A nanobody against a cupin from Bacillota

The starting design is a nanobody of 115 residues that sits against loops and strands of its target, a mannose-6-phosphate isomerase-like protein of the cupin superfamily from Bacillota. Every structure here is computed, and every binding outcome is inferred from those structures rather than measured.

Target sequence: MNYYRGISSTDYGPLSFATNVEHETKRNQNFRTALWTGSNLQMTVMCIPVYGEIGIEVHHNTDHILSVKEGQGLVKIGNYVDRLDFQQHLSAGDTIFIPAGVWHNIINSGKSPLRLSSVYAPPAHPRGTVHRTKEEEREGY

Starting design: QLQLVESGGGLVQAGGSMRLSCAASRNVDILIAGWHRQAPGKQRELVAKIAGEYTDYADSVKGRFTISRDNTKNTVYLQMNSLKVEDTAVYYCAAKMSGELGPYWGQGTQVTVSS

Folding the sequences together gives this model.
């Protein structure tokens, strides 16, 4: 049993944990909240504002699964940062699987917040990560 | 200085049509664009939004309004058909640009629908 003094009240890993991911995702108001971080995978929940995006990114060592719980999204995927040739609209119930090394972005294409759950294998963000806005994602540079 | 400039507003009779334009002051890559409106004494509300080829609308205008864009002119349009007195408002465009932090807002253009 790991006990993380003073870390996060919202990241329940690595303890055994059961929850309703749709409920957790829909009530989340942060751009990103780590929900459960273990040794081998991590789940986060995300809220993308109406004029928002995840931003173009790649994870060279991490497979990535994103599931839409609410709202409308436009996913863009490609092998090069400046050439995201695959594009598809996503809505609630849709899931996109993104292998390590593949460039991607998700843009909010709807009139309301886009709410996602994400799984990274292995973990991509520090345990207990909370980004209130996308801009907080870049605070450490 | 990047600016968004609305045009095309004015007075129109109920049942009529009007087209609003929103032009960016320089060449930019618009990722997301939208039209909002604010009637006197009301909160500003999102009316229509476009990202890529995908569009979304407020329920109150669905079927009557169409958002579109011409990337070669850096311009976003709102075609408003079957106008109602309830559509009277100041209309603002907003756009999220590639490489920019927040959405930019236009100054607004008045649309008045008379009975």

Numbering runs sequentially along each chain, not by an antibody scheme. The binder surrounds target Tyr51 with Ile32, His36, Ala94, Lys96 and Pro103, and hydrogen-bonds to it through His36 and the Gly34 backbone. In CDR2, binder Lys49, Ala51 and Asp56 follow the target segment from Asn108 to Lys111, while binder Tyr54 reaches target His89. Each candidate is made from the best design so far and compared with it.

The first candidate, Gly52→Asp in CDR2, is predicted to bind far more tightly than the start. Glycine only grazes target Leu74, whereas aspartate rests against it and forms a salt bridge with target Lys76. The added packing and charge pairing plausibly explain the gain, and Asp52 is carried forward.

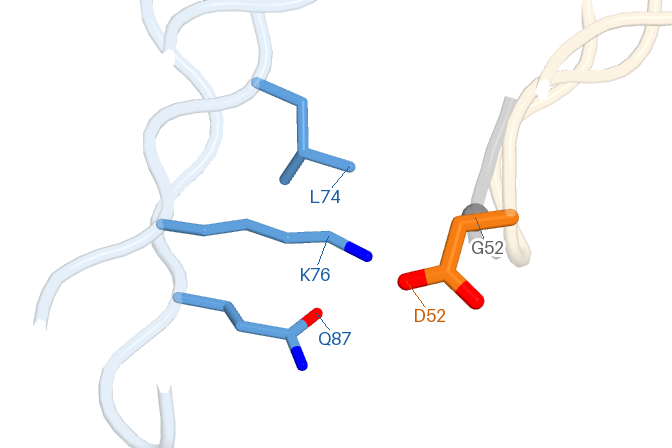
Gly52→Asp beside target Leu74, Lys76 and Gln87, with the old side chain gray, the new one orange and target residues blue. The close-ups each come from a single predicted structure, whose polar contacts are dashed; the text counts only contacts that most of the models share.

Predicted binding strength for the Tyr54→Glu candidate is far lower than for the best design so far. The tyrosine lies against target Leu74 and His89, and with glutamate the binder cannot be placed reliably. A carboxylate is probably a poor substitute for a broad ring on this partly nonpolar surface.

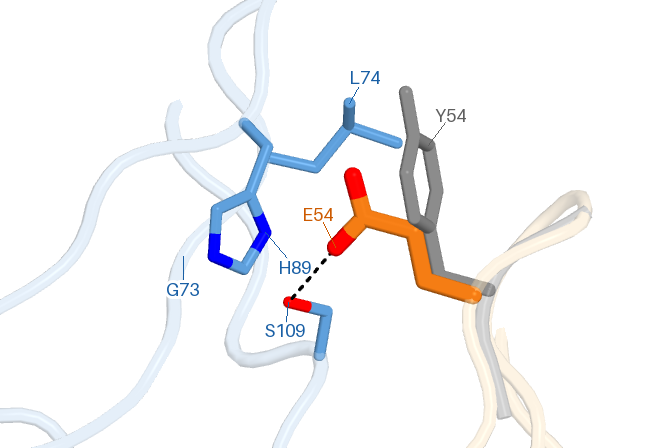
Tyr54→Glu near target Leu74, His89 and Ser109.

Asp52→Gly and Asp56→Thr, applied together, yield a much looser binder in the prediction. No dependable arrangement of the complex emerges. The first change removes the partner of target Lys76, and the second replaces a residue that touches target Gly110 and hydrogen-bonds to the Lys111 backbone. Undoing the earlier gain could suffice, so the effect of threonine is unknown.

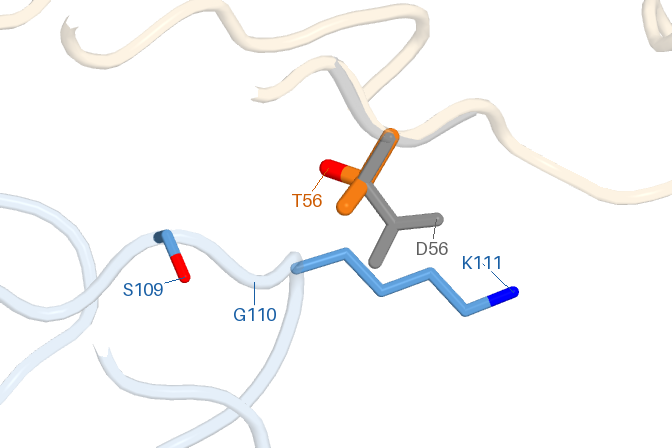
Asp56→Thr laid onto the earlier design's pose, with target Ser109, Gly110 and Lys111.

With Asp52→Asn, predicted binding goes down sharply. The binder's position becomes uncertain. Asparagine is close to aspartate in size but cannot form a salt bridge with target Lys76, which suggests, as glycine does, that the negative charge matters here.

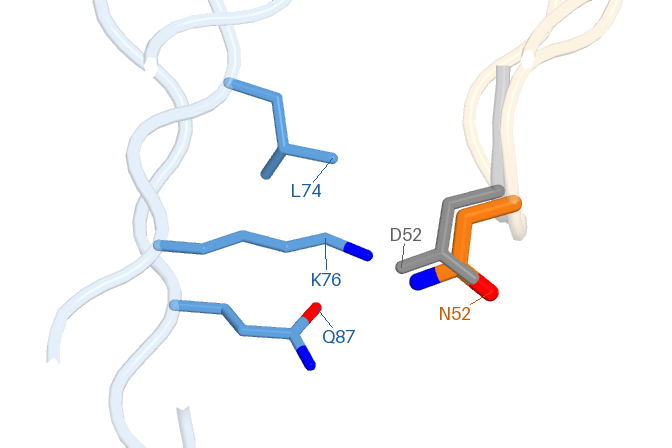
Asp52→Asn laid onto the earlier design's pose, with target Leu74, Lys76 and Gln87.

If Tyr57→Ile is made in CDR2, binding is expected to be poorer. The backbone hydrogen bond from this position to target Lys111 gives way to a glancing contact, and the salt bridge to that lysine passes from binder Asp59 to Asp56. A branched side chain may shift the local backbone, so even a main-chain contact can depend on the residue chosen.

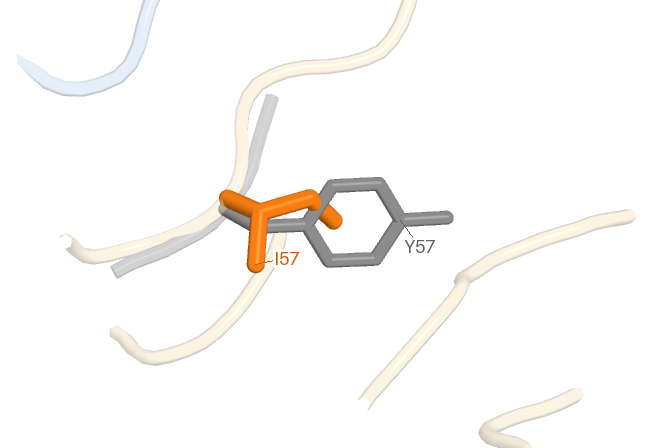
Tyr57→Ile, with no target residue close enough to be drawn.

Ile32→Val in CDR1 is predicted to make binding far looser. Valine still touches target Tyr51 and Ile107, as isoleucine does. Elsewhere, binder Lys49 loses its hydrogen bonds to the backbone of target Val50 and Asn108, and binder Leu31 leaves target Glu53. The smaller side chain may let the binder settle differently, at a cost to its neighbours.

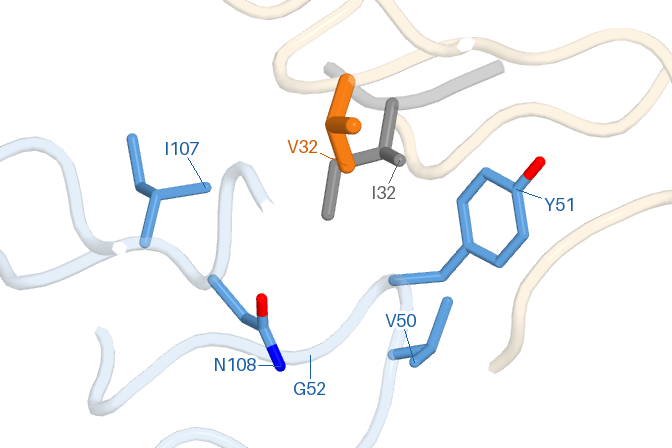
Ile32→Val near target Val50, Tyr51 and Ile107.

Computed binding strength for the candidate with Tyr54→Thr and Pro103→Leu is far lower. The original residues cover target Leu74 and His89 from CDR2 and target Tyr51 from CDR3, and the new pair gives no trustworthy complex. Loss of the aromatic ring would fit the glutamate result, but neither change is isolated.

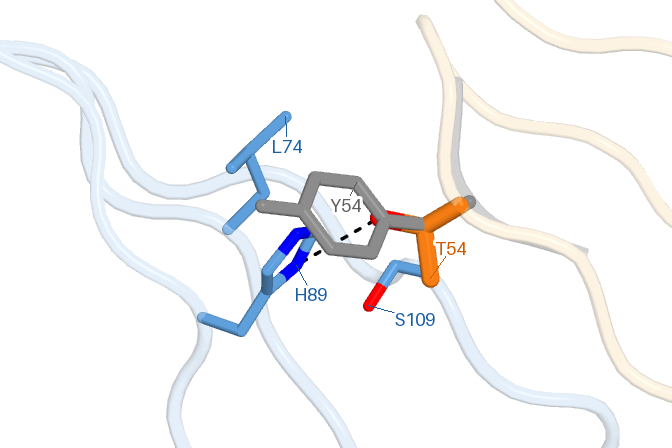
Tyr54→Thr near target Leu74, His89 and Ser109.

Ile32→Leu and Gly99→Lys together yield a binder modelled as looser. Leucine retains the contacts with target Tyr51 and Ile107. In CDR3, the glycine backbone hydrogen-bonds to target Glu53, whereas lysine finds no lasting partner despite its complementary charge. Either the lost bond or leucine's different shape could be responsible.

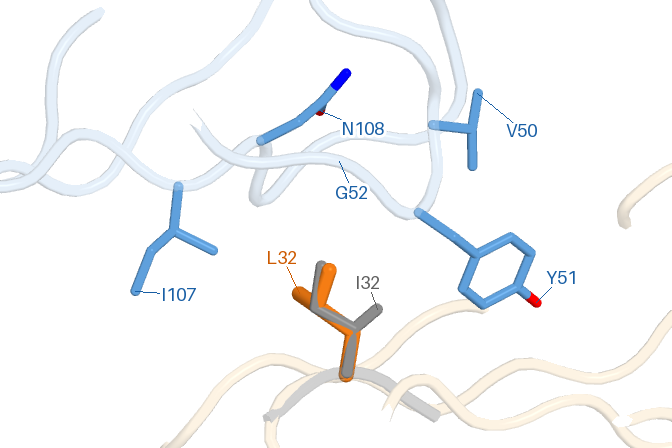
Ile32→Leu near target Val50, Tyr51 and Ile107.

With Ala94→Thr in CDR3, computed binding falls steeply. Alanine's methyl group sits against target Tyr51, and the threonine candidate has no well-defined placement. A larger, partly polar side chain probably fits badly beside the ring.

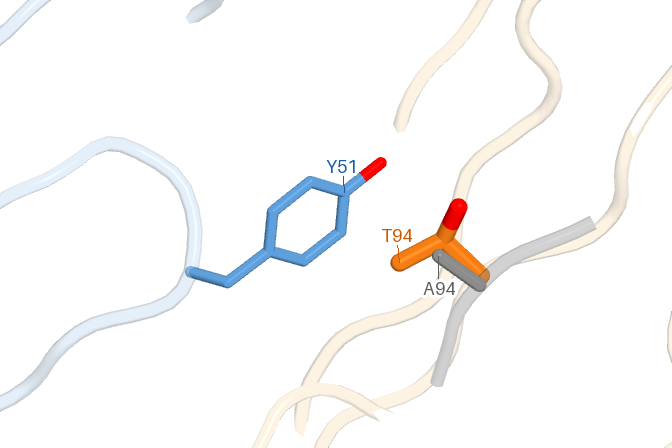
Ala94→Thr beside target Tyr51.

If Ala94→Ile and Pro103→Phe are made, poorer binding is expected. Isoleucine keeps contact with target Tyr51, but phenylalanine only skims the ring that proline lay against, and the hydrogen bond from binder Gly34 disappears. Binder Leu46 and Lys49 now touch that tyrosine, suggesting that the extra bulk rearranges its pocket without improving the fit.

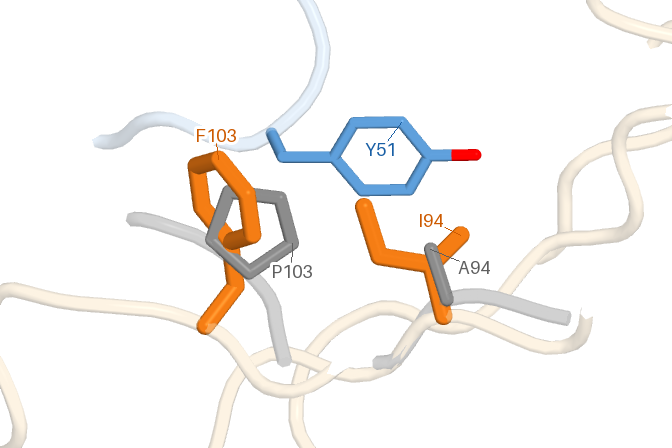
Ala94→Ile and Pro103→Phe beside target Tyr51.

Lys49→Glu is predicted to bind far more loosely than the best design so far. Lysine hydrogen-bonds to the backbone of target Val50, Asn108 and Gly110, while glutamate leaves the complex unresolved. The site probably presents carbonyl oxygens that need a donor, which a carboxylate cannot supply.

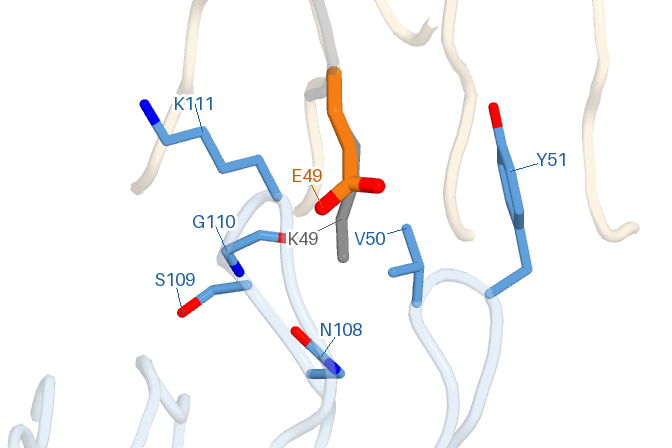
Lys49→Glu laid onto the earlier design's pose, with target Val50, Asn108 and Gly110.

Predicted binding strength for the candidate with Lys49→Tyr and Gly99→Phe is higher. The new tyrosine lies across target Val50, Tyr51 and Ser109 through Lys111, and hydrogen-bonds to the backbone of target Tyr51 and Asn108. Phenylalanine gives up glycine's bond to target Glu53 and merely brushes target Ile56. The contacts point to the tyrosine, though this pair alone cannot settle the credit. Both changes are carried forward.

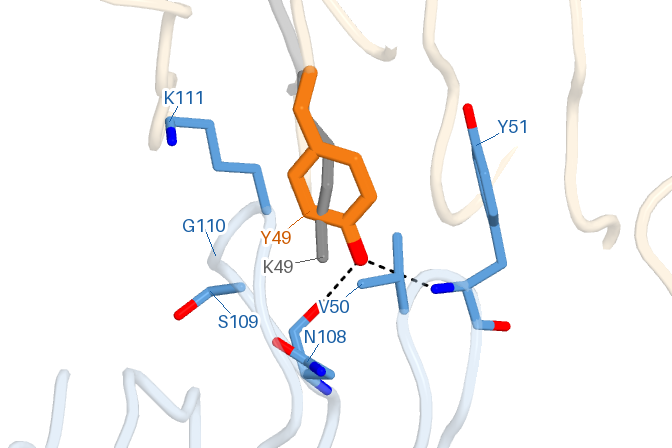
Lys49→Tyr among target Val50, Tyr51 and Asn108 through Lys111.

Tyr49→Lys, applied with Phe99 retained, yields a looser binder in the prediction. Lysine recovers its former hydrogen bonds, and binder Tyr57 and Asp59 re-engage target Lys111, yet these do not compensate. The reversal isolates a benefit of Tyr49, probably because its ring fills the space between the target loops better.

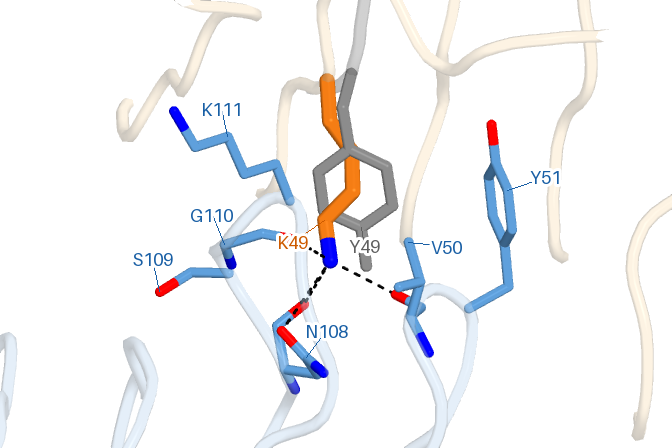
Tyr49→Lys among target Val50, Tyr51 and Asn108 through Lys111.

With Ala51→Val in CDR2, predicted binding goes up. Alanine touches target Ser109, and valine keeps that contact while reaching target Ile107. The added nonpolar packing appears to outweigh a lost contact between binder Tyr49 and target Lys111. Val51 is carried forward.

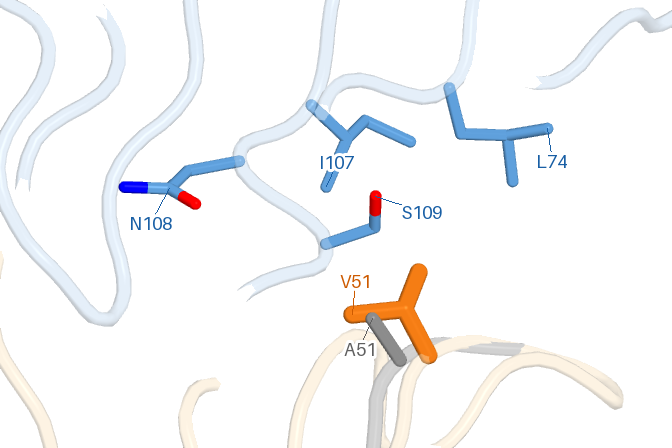
Ala51→Val near target Leu74, Ile107 and Ser109.

If Tyr49→Phe is made, binding is expected to be far poorer. The ring keeps most of its packing, but without the hydroxyl the hydrogen bonds to the backbone of target Tyr51 and Asn108 vanish. Binder Asp56 also loses its bond to target Lys111. Taken with lysine and glutamate, this suggests that the position needs a hydrogen-bond donor and does best when a ring carries it.

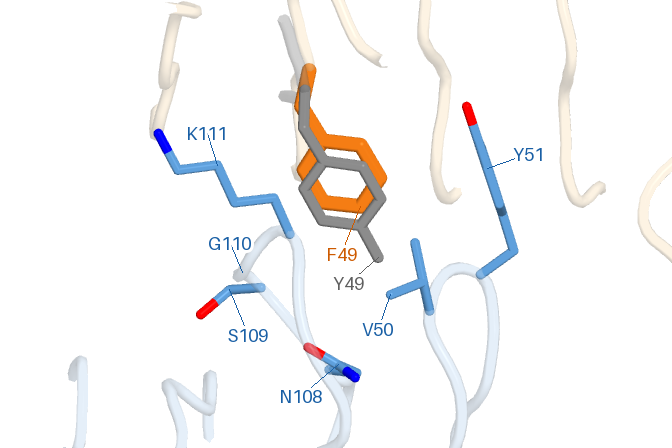
Tyr49→Phe among target Val50, Tyr51 and Asn108 through Lys111.

The candidate with Gly34→Tyr and Val51→Ile is predicted to be a far looser binder. It has no convincing docked arrangement. A large ring could crowd the place where the CDR1 glycine bonds to target Tyr51, or isoleucine could overfill the space by target Ile107 and Ser109; the effects cannot be separated.

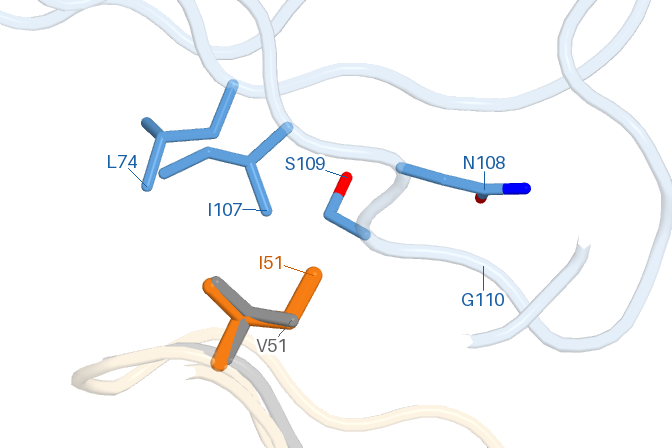
Val51→Ile laid onto the earlier design's pose, with target Leu74, Ile107 and Ser109.

Computed binding strength for Ala33→Ser in CDR1 is about level with the best design so far. Both residues make only marginal contact with target Tyr51, so the hydroxyl seems to have little to gain or disturb. Alanine stays.

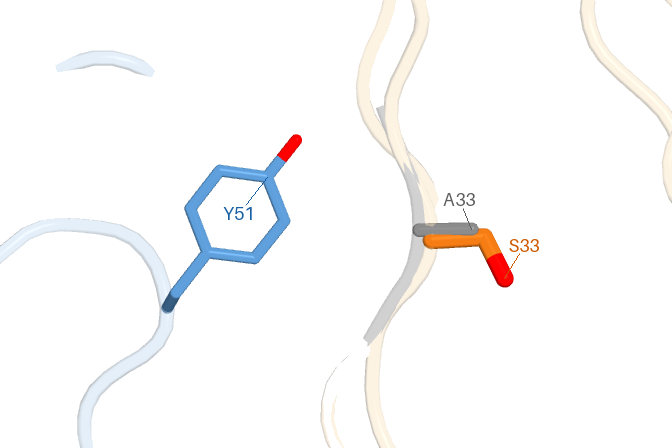
Ala33→Ser near target Tyr51.

Leu31→Thr and Gly34→Ser, applied together in CDR1, yield a binder modelled as much looser. The leucine rests on target Ile107 and the glycine backbone bonds to target Tyr51, but the new pair cannot be positioned with confidence. Lost nonpolar contact, crowding at position 34, or both may be the cause.

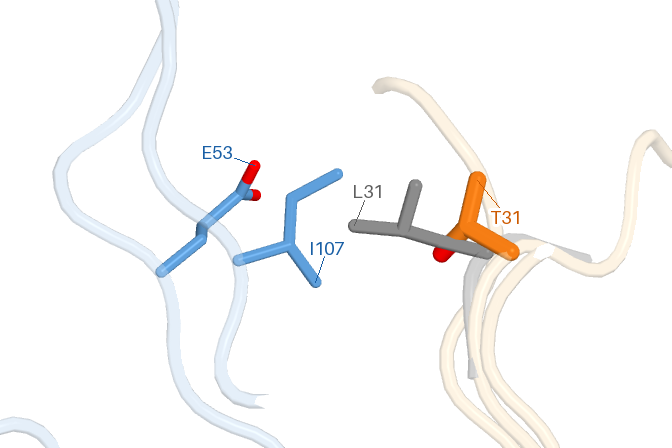
Leu31→Thr laid onto the earlier design's pose, with target Glu53 and Ile107.

The best design overall carries Lys49→Tyr, Ala51→Val, Gly52→Asp and Gly99→Phe. It is predicted to bind far better than the start, with a confidently modelled interface.

Final design: QLQLVESGGGLVQAGGSMRLSCAASRNVDILIAGWHRQAPGKQRELVAYIVDEYTDYADSVKGRFTISRDNTKNTVYLQMNSLKVEDTAVYYCAAKMSFELGPYWGQGTQVTVSS

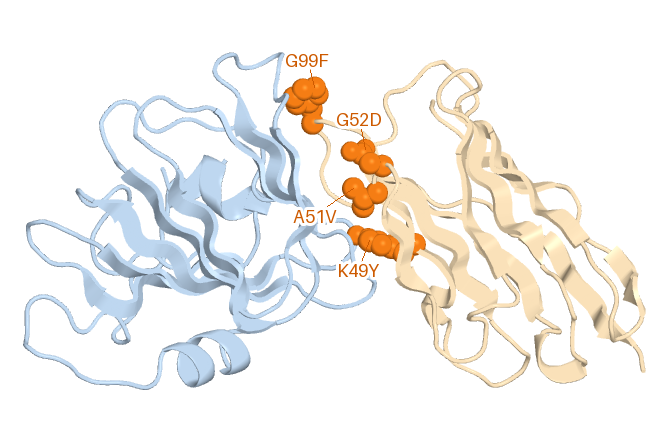
The whole final complex, with the target pale blue, the binder pale orange and the side chains that differ from the start as orange spheres.

The predictions favor a binder that encloses target Tyr51 closely and matches the neighbouring surface with CDR2. Around that tyrosine, they favor keeping binder Ile32, Gly34, Ala94 and Pro103, alongside His36 and Lys96, which are not varied here. In CDR2 they favor a ring with a hydrogen-bond donor at 49, a modest nonpolar side chain at 51 to reach target Ile107, a negative charge at 52 for target Lys76, and tyrosine at 54 against target Leu74 and His89. Binder Asp56 and Tyr57 are best left in place, while Phe99 has no demonstrated benefit of its own. The predictions disfavor extra bulk around target Tyr51, a shorter side chain at binder position 32, a carboxylate at 49 or 54, and loss of either the hydroxyl at 49 or the charge at 52.